# A minibinder for chitin deacetylase

Target, a chitin deacetylase from Micrococcales: MLLSSENVDAIQNCLGVAVIHPGEPATPEMVHKTSEVMYVSRGQGRLESGSESHEFSEGDALYIPAGKAHSLVNTGSTPLVSVYSFPLPYRPPTTVAEGSRA

Starting binder: SSRIRIVGIDENGKSFEAYLEGNQLRIGDKTVILRGDLQAYLQKLKEEDPEAFVAELGALARMIAAILEEEEEEEEH

The two are predicted to dock like this:
């Protein structure tokens, strides 16, 4: 094993930053094996899951349960920046429902 | 300074919206009164430990989703 939980102290969560630039198409539908929370640090957008759609903006938190397909789109004119967290010491694999293009 | 808004998808695939303001958590039409000012705690955590802040938001969002799921089961009976 190259780099893994075996040579790093165990942690309760992992954290990352995602940026979606204005004018980009909505993300492909994404599915994770664990729940995800995202904090919107900059910008605004729309969360879509199945037939549900909900707008969000800076300062909002987003919650997607495990196994629910979702996509995000930047609805503003500035970068959409979010900080995401999974309740795992590593980022779980992202499954794309309709094939990956990006 | 105002409030923390939580948006998400519940276990049934329906969107939800909740607000945390001071010691009140509003989930749709209901209000849960908390013991203590959770908003102030989270805002302080955001400045002092951003990783913990996002993790605590996750715990809160999971609790909200669980509350909503329980309500839908009761209505189906």
């Amino acid at each position: 094993m190259l780099l893994s939980s075996e040579n790093v102290d165990a942690i309760q969560n992992c954290l990352g930053v995602a940026v979606i630039h204005p004018g980009e198409p909505a993300t492909p539908e994404m599915v994770h094996k664990t729940s995800e929370v995202m904090y919107v640090s900059r910008g605004q957008g729309r969360l879509e899951s199945g037939s549900e759609s909900h707008e969000f903006s800076e300062g909002d938190a987003l919650y997607i349960p495990a196994g629910k397909a979702h996509s995000l789109v930047n609805t503003g004119s500035t970068p959409l920046v979010s900080v995401y967290s999974f309740p795992l010491p590593y980022r779980p694999p992202t499954t794309v429902a309709e094939g990956s293009r990006a | 300074s105002s409030r923390i808004r939580i948006v998400g998808i519940d276990e049934n695939g329906k969107s939800f919206e909740a607000y945390l303001e001071g010691n009140q958590l509003r989930i749709g039409d209901k209000t849960v009164i908390l013991r203590g000012d959770l908003q102030a705690y989270l805002q302080k955590l955001k400045e002092e430990d951003p990783e913990a802040f996002v993790a605590e938001l996750g715990a809160l969002a999971r609790m909200i989703a669980a509350i909503l799921e329980e309500e839908e089961e009761e209505e189906e009976h």

All structures and outcomes here were computed, with each verdict coming from a predicted interface rather than an experiment.

## The binder's strands and second helix

Round 1 changed the binder's glutamate 11 to proline, phenylalanine 53 to tyrosine and leucine 57 to asparagine. The variant ranked far lower than the starting design, which remained the parent. Originally, the backbone of Glu11 hydrogen-bonded to target Lys68, Phe53 and Leu57 lay against target Tyr39, and Leu57 also met target Ala61. The variant could not be placed reliably on the target, leaving no new contacts to compare. A stiffened loop or added polarity in a hydrophobic patch could have been responsible.

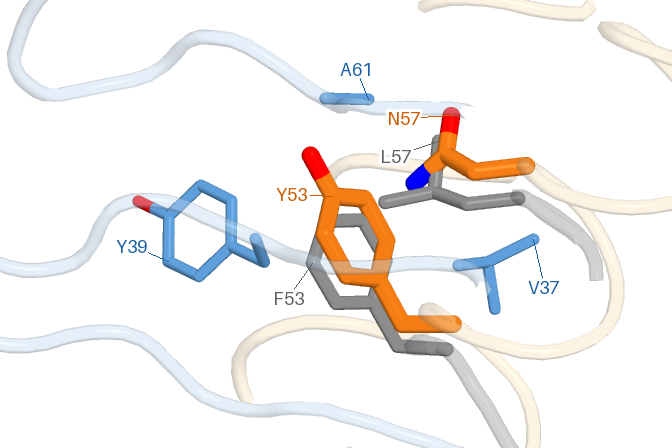
Binder leucine 57 to asparagine and phenylalanine 53 to tyrosine, with old side chains in gray, new ones in orange, and target Val37, Tyr39 and Ala61 in blue. Throughout, dashed lines are the polar contacts of just the one model drawn; the text follows the consensus of the predictions, so the two can differ.

In round 2, serine 15 to threonine, on the binder's second strand, was favored by the calculation and gave the new parent. Serine had touched target Glu52 and hydrogen-bonded to it through both backbone and side chain. Threonine lacked those bonds in this model but rested against target His54 as well as Glu52. Its extra methyl group and its preference for strands may explain the gain.

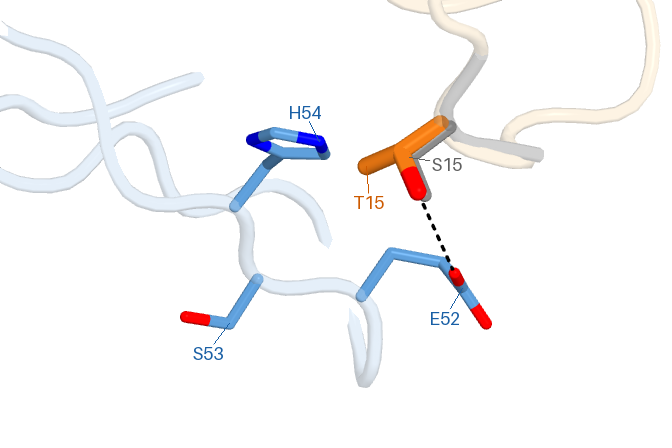
Binder serine 15 to threonine, with target Glu52, Ser53 and His54.

Round 3 combined alanine 61 to glycine with alanine 65 to methionine in the binder's second helix. The predicted effect was strongly positive, and both were carried forward. Each alanine had contacted target Tyr63. Gly61 only grazed that ring, while Met65 reached across target Tyr63 and Pro65. Binder Ile9 shifted from target Pro65 to Ile64, and binder Phe16 lost contact with Tyr63. The long, flexible methionine plausibly covered this hydrophobic surface better, perhaps with glycine making room, but neither substitution was tested alone.

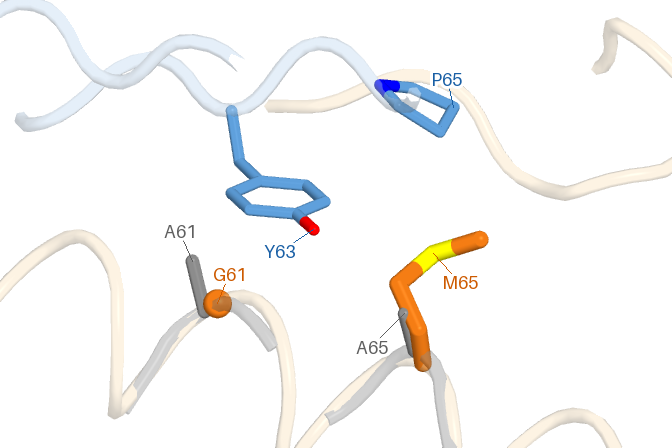
Binder alanine 65 to methionine and alanine 61 to glycine, with target Tyr63 and Pro65.

Round 4 introduced lysine 46 to arginine in the binder's first helix, plus valine 54 to phenylalanine and glycine 58 to glutamine in the second. This design ranked higher and became the parent. Arg46 preserved the lysine's packing and hydrogen bond with target Tyr39. Phe54 kept the valine's contacts with target Leu15 and Val83 and extended to Val37, Met38, Tyr39 and Ser85. Where glycine had scarcely reached the target, Gln58 hydrogen-bonded to the backbone and side chain of target Ser35 and lay against Val37 and Pro87.

Nearby, binder Glu51 traded contact with target Leu15 for a backbone hydrogen bond to Asn13, binder Leu57 moved from target Tyr39 to Val37, and binder Arg62 eased away from target Tyr63. Better filling of a largely hydrophobic surface, with a polar partner for its serine, probably helped, although the credit belongs to the set.

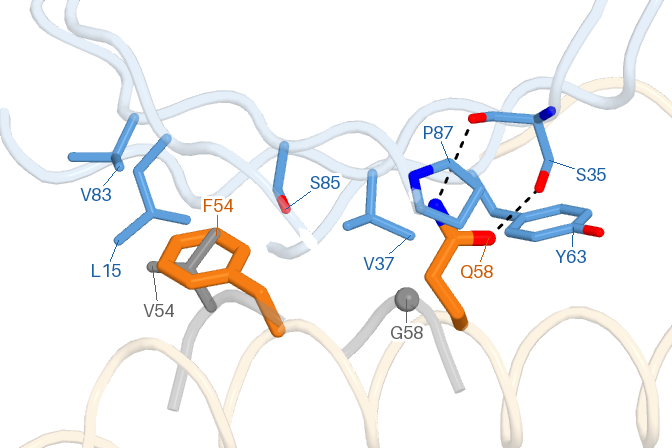
Binder valine 54 to phenylalanine and glycine 58 to glutamine, with target Leu15, Ser35, Val37, Val83, Ser85 and Pro87.

## Around target Glu52 and Asn13

Round 5 changed binder threonine 15 to glutamate. It was predicted to be damaging and was dropped. Glutamate kept the packing on target Glu52, Ser53 and His54, reached Leu47 and Ser49, and hydrogen-bonded to Ser49 and His54. However, the backbone bond that Thr15 made to Glu52 in this parent disappeared, as did the packing of binder Lys14 on Glu52 and the bond from binder Glu17 to His54. Unlike neutral serine or threonine, glutamate brings a negative charge beside the acidic Glu52, which may have outweighed its new contacts.

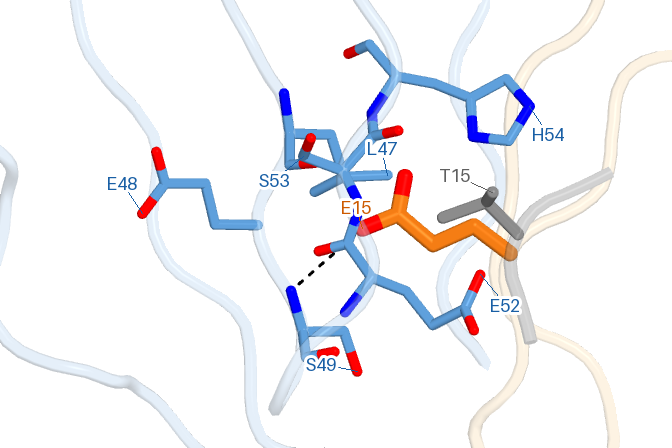
Binder threonine 15 to glutamate, with target Leu47, Ser49, Glu52, Ser53 and His54.

Round 6 paired lysine 14 to arginine, on the binder's second strand, with alanine 55 to isoleucine, on its second helix. The ranking hardly moved, and the parent stayed. Arg14 still touched target Glu52 but lacked the lysine's salt bridge. Ile55 settled against target Asn13, which alanine had only brushed.

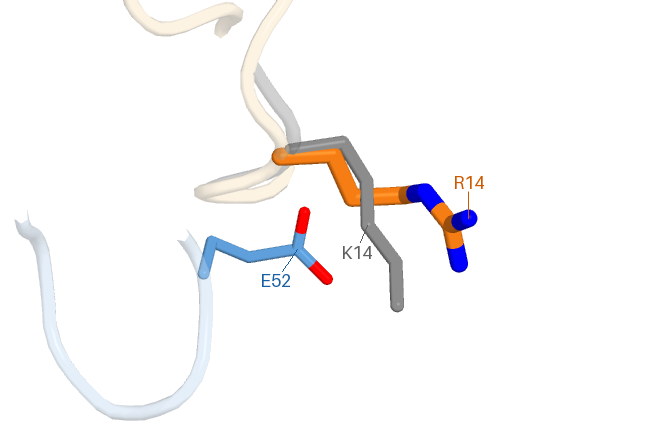
Binder lysine 14 to arginine, with target Glu52.

In round 7, asparagine 12 to lysine, in a binder loop, accompanied alanine 55 to isoleucine. The pair was predicted to be tolerated, without a gain, and was not kept. Asn12 had no stable partner on the target, and Lys12 merely skimmed target Lys68. Ile55 again leaned on target Asn13.

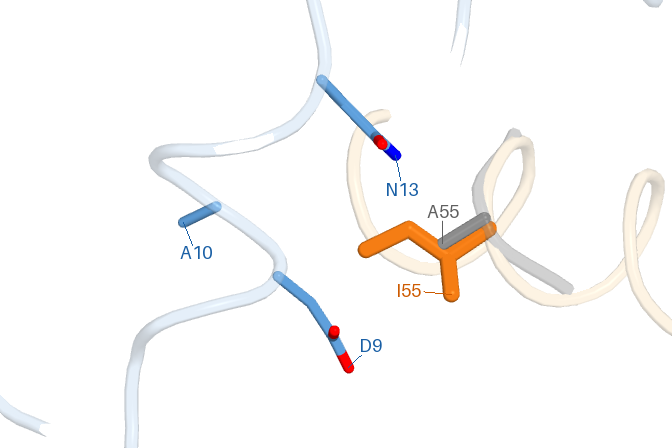
Binder alanine 55 to isoleucine, with target Asp9, Ala10 and Asn13.

Round 8 tested alanine 55 to isoleucine alone. Its predicted effect was neutral, leaving the parent in place. The closer contact with target Asn13 reappeared, suggesting that a hydrophobic side chain gains little by touching this polar residue.

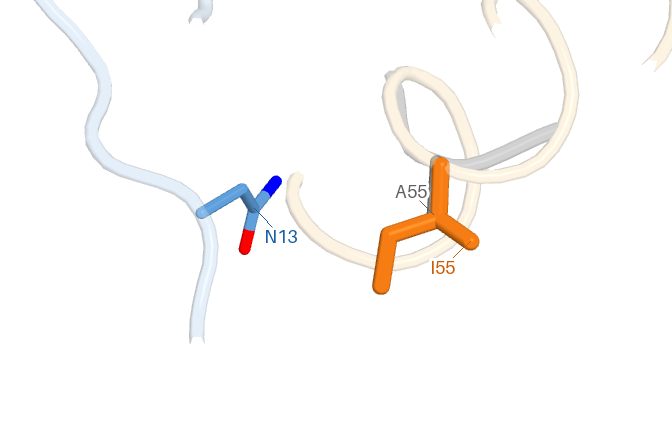
Binder alanine 55 to isoleucine, with target Asn13.

## The paired strand and the flanks of the second helix

Round 9 changed isoleucine 9 to histidine on the binder's first strand and glutamate 51 to proline on its second helix. The calculation strongly disfavored the pair, and it was discarded. His9 still met target Leu47, Ser49 and Ile64, but lost the isoleucine's contact with Lys68 and its backbone pairing with Tyr63. Pro51 retained the backbone bond to target Asn13 and added contact with Leu15. Binder Lys14 and Thr15 also lost interactions with target Glu52, and binder Met65 left target Pro65. A polar ring at position 9 may have unsettled the strand pairing, though the proline could have contributed.

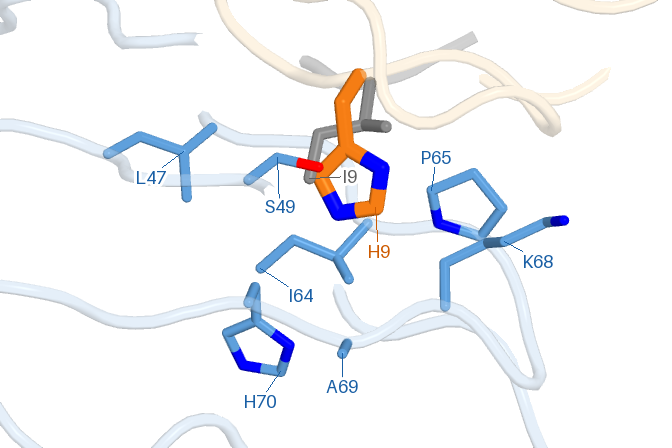
Binder isoleucine 9 to histidine, with target Leu47, Ser49, Ile64, Pro65 and Lys68.

In round 10, glutamate 76 to asparagine, near the binder's C terminus, ranked about level with the parent and was not adopted. Neither residue made lasting contact with the target.

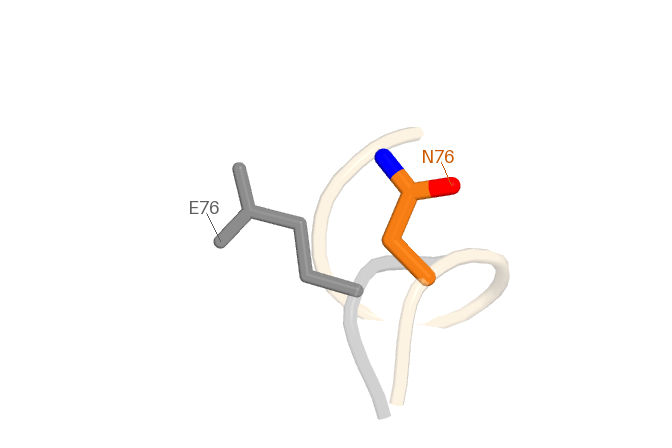
Binder glutamate 76 to asparagine, with no target residue near enough to show.

Round 11 shortened isoleucine 6 to valine on the binder's first strand. The calculation was essentially indifferent, so isoleucine stayed. Both residues made only glancing contact with target Ala61 and Tyr63, so the missing carbon probably mattered little to the interface.

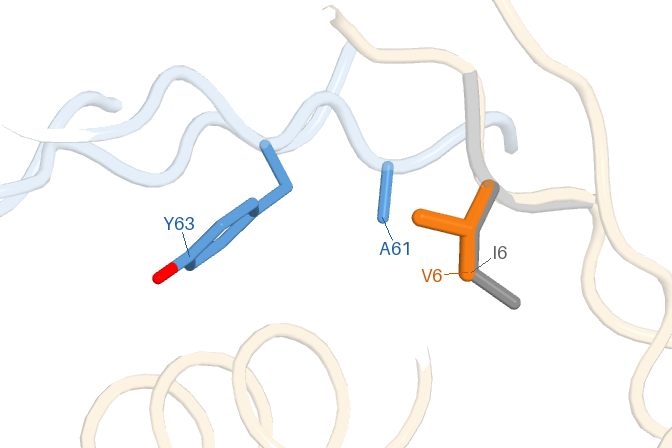
Binder isoleucine 6 to valine, with target Ala61 and Tyr63.

Proline 50 to lysine, early in the binder's second helix, followed in round 12. It had no appreciable predicted effect and was not retained. Lysine, like proline, sat at the fringe of the site and just brushed target Leu15.

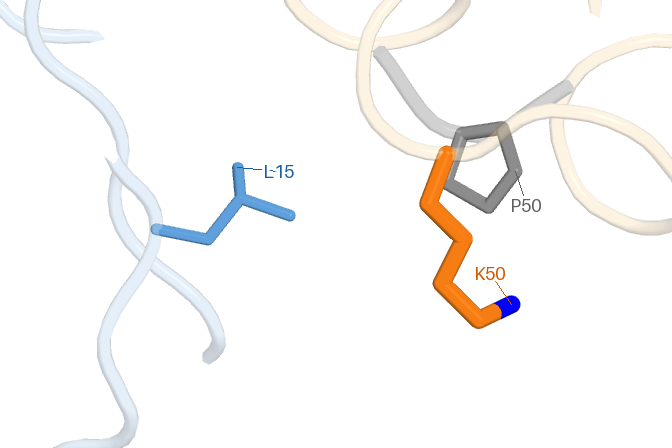
Binder proline 50 to lysine, with target Leu15.

Round 13 combined arginine 5 to alanine, on the binder's first strand, with glutamate 11 to phenylalanine in the following loop. The predicted effect was negative, and the parent stood. Ala5 preserved backbone pairing with target Ala61 but gave up the arginine's packing and salt bridge with Asp60. Phe11 kept the backbone bond to target Lys68, while binder Glu51 lost its bond to target Asn13. Removal of the charge pair is a likely cause, although its effect was not separated from that of the phenylalanine.

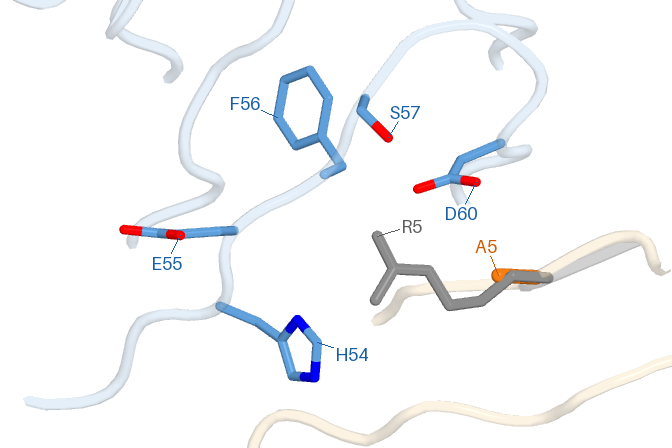
Binder arginine 5 to alanine, with target His54, Glu55, Phe56, Ser57 and Asp60.

Round 14 changed valine 7 to isoleucine on the binder's first strand and arginine 62 to histidine on its second helix. These were predicted to be tolerated but offered no advantage, and neither was kept. Ile7 maintained the valine's backbone pairing with target Ala61 and Tyr63 and its packing on His54 and Leu62, while adding Phe56 and Asp60. His62, like arginine, hardly reached target Tyr63. The contacts do not explain why the extra packing brought no gain.

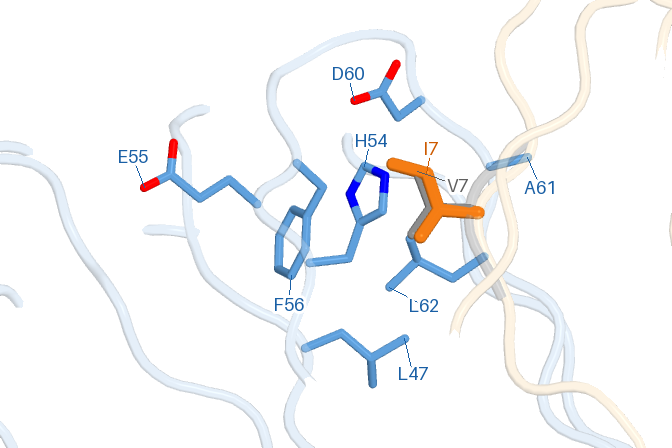
Binder valine 7 to isoleucine, with target His54, Phe56, Asp60, Ala61 and Leu62.

In round 15, binder alanine 55 to arginine ranked much the same as the parent, which was retained. Arginine lay against target Gln12 in place of the alanine's faint contact with Asn13. As with isoleucine, reaching this polar rim appeared to add little.

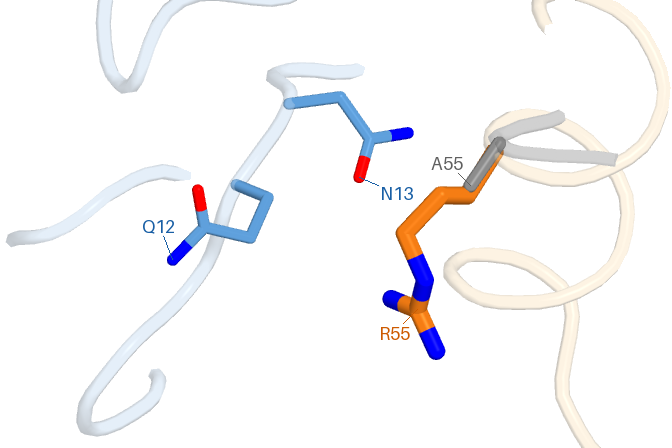
Binder alanine 55 to arginine, with target Gln12 and Asn13.

Round 16 joined glycine 8 to glutamate, on the binder's first strand, with alanine 55 to arginine. The combination was predicted to be severely damaging and was rejected. Gly8 had lightly touched target Leu47 and Tyr63, whereas Glu8 pressed against Tyr63. Arg55 only grazed target Asn13. Among other shifts, binder Thr15 lost contact with target Ser53 and binder Glu51 lost its bond to Asn13. Since Arg55 alone had been neutral, the glutamate was the likely cause, perhaps because it forced a charged side chain into a tight space.

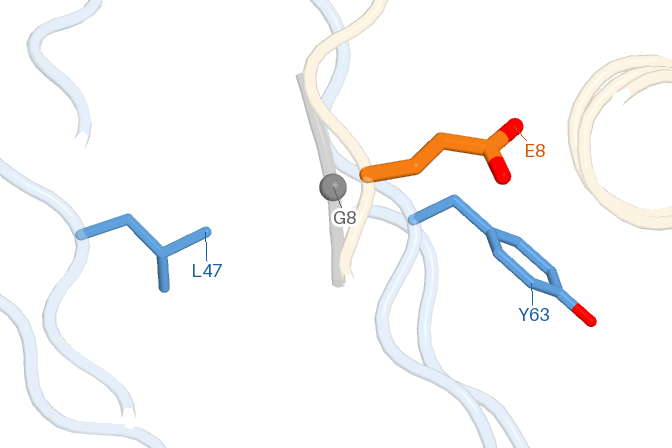
Binder glycine 8 to glutamate, with target Leu47 and Tyr63.

## The whole interface

The best design emerged from round 4 and ranked far higher than the start. It carried serine 15 to threonine, lysine 46 to arginine, valine 54 to phenylalanine, glycine 58 to glutamine, alanine 61 to glycine and alanine 65 to methionine.

Final binder: SSRIRIVGIDENGKTFEAYLEGNQLRIGDKTVILRGDLQAYLQKLREEDPEAFFAELQALGRMIMAILEEEEEEEEH

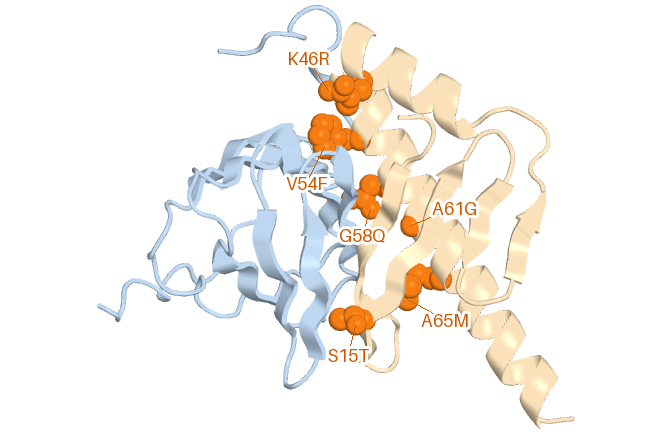
The final complex, with the target in pale blue, the binder in pale orange and side chains that differ from the start as orange spheres.

Against this target, the predictions favor a binder strand whose backbone pairs with target Ala61 and Tyr63. Along it, they favor arginine at position 5 opposite target Asp60, valine or isoleucine at 7, glycine at 8 and isoleucine at 9. On the neighboring strand, small, neutral Thr15 suits target Glu52 and His54, flanked by binder Lys14 and Glu17 as polar partners.

On the helices, the favored substitutions came in groups. They supplied an aromatic Phe54 for the patch around target Leu15, Val37 and Val83, a hydrogen-bonding Gln58 for target Ser35, and a long, hydrophobic Met65 beside Gly61 for target Tyr63 and Pro65. Binder Arg46 and Phe53 cover target Tyr39, with binder Leu57 on target Val37 and Ala61.

The predictions argue against glutamate at binder position 15 and probably at 8. Less certainly, since each was tested in combination, they disfavor histidine at 9, loss of Arg5, proline or phenylalanine at 11, and more polar residues at 53 and 57. The substitutions tried at peripheral positions 6, 12, 50, 55, 62 and 76 appeared to offer little.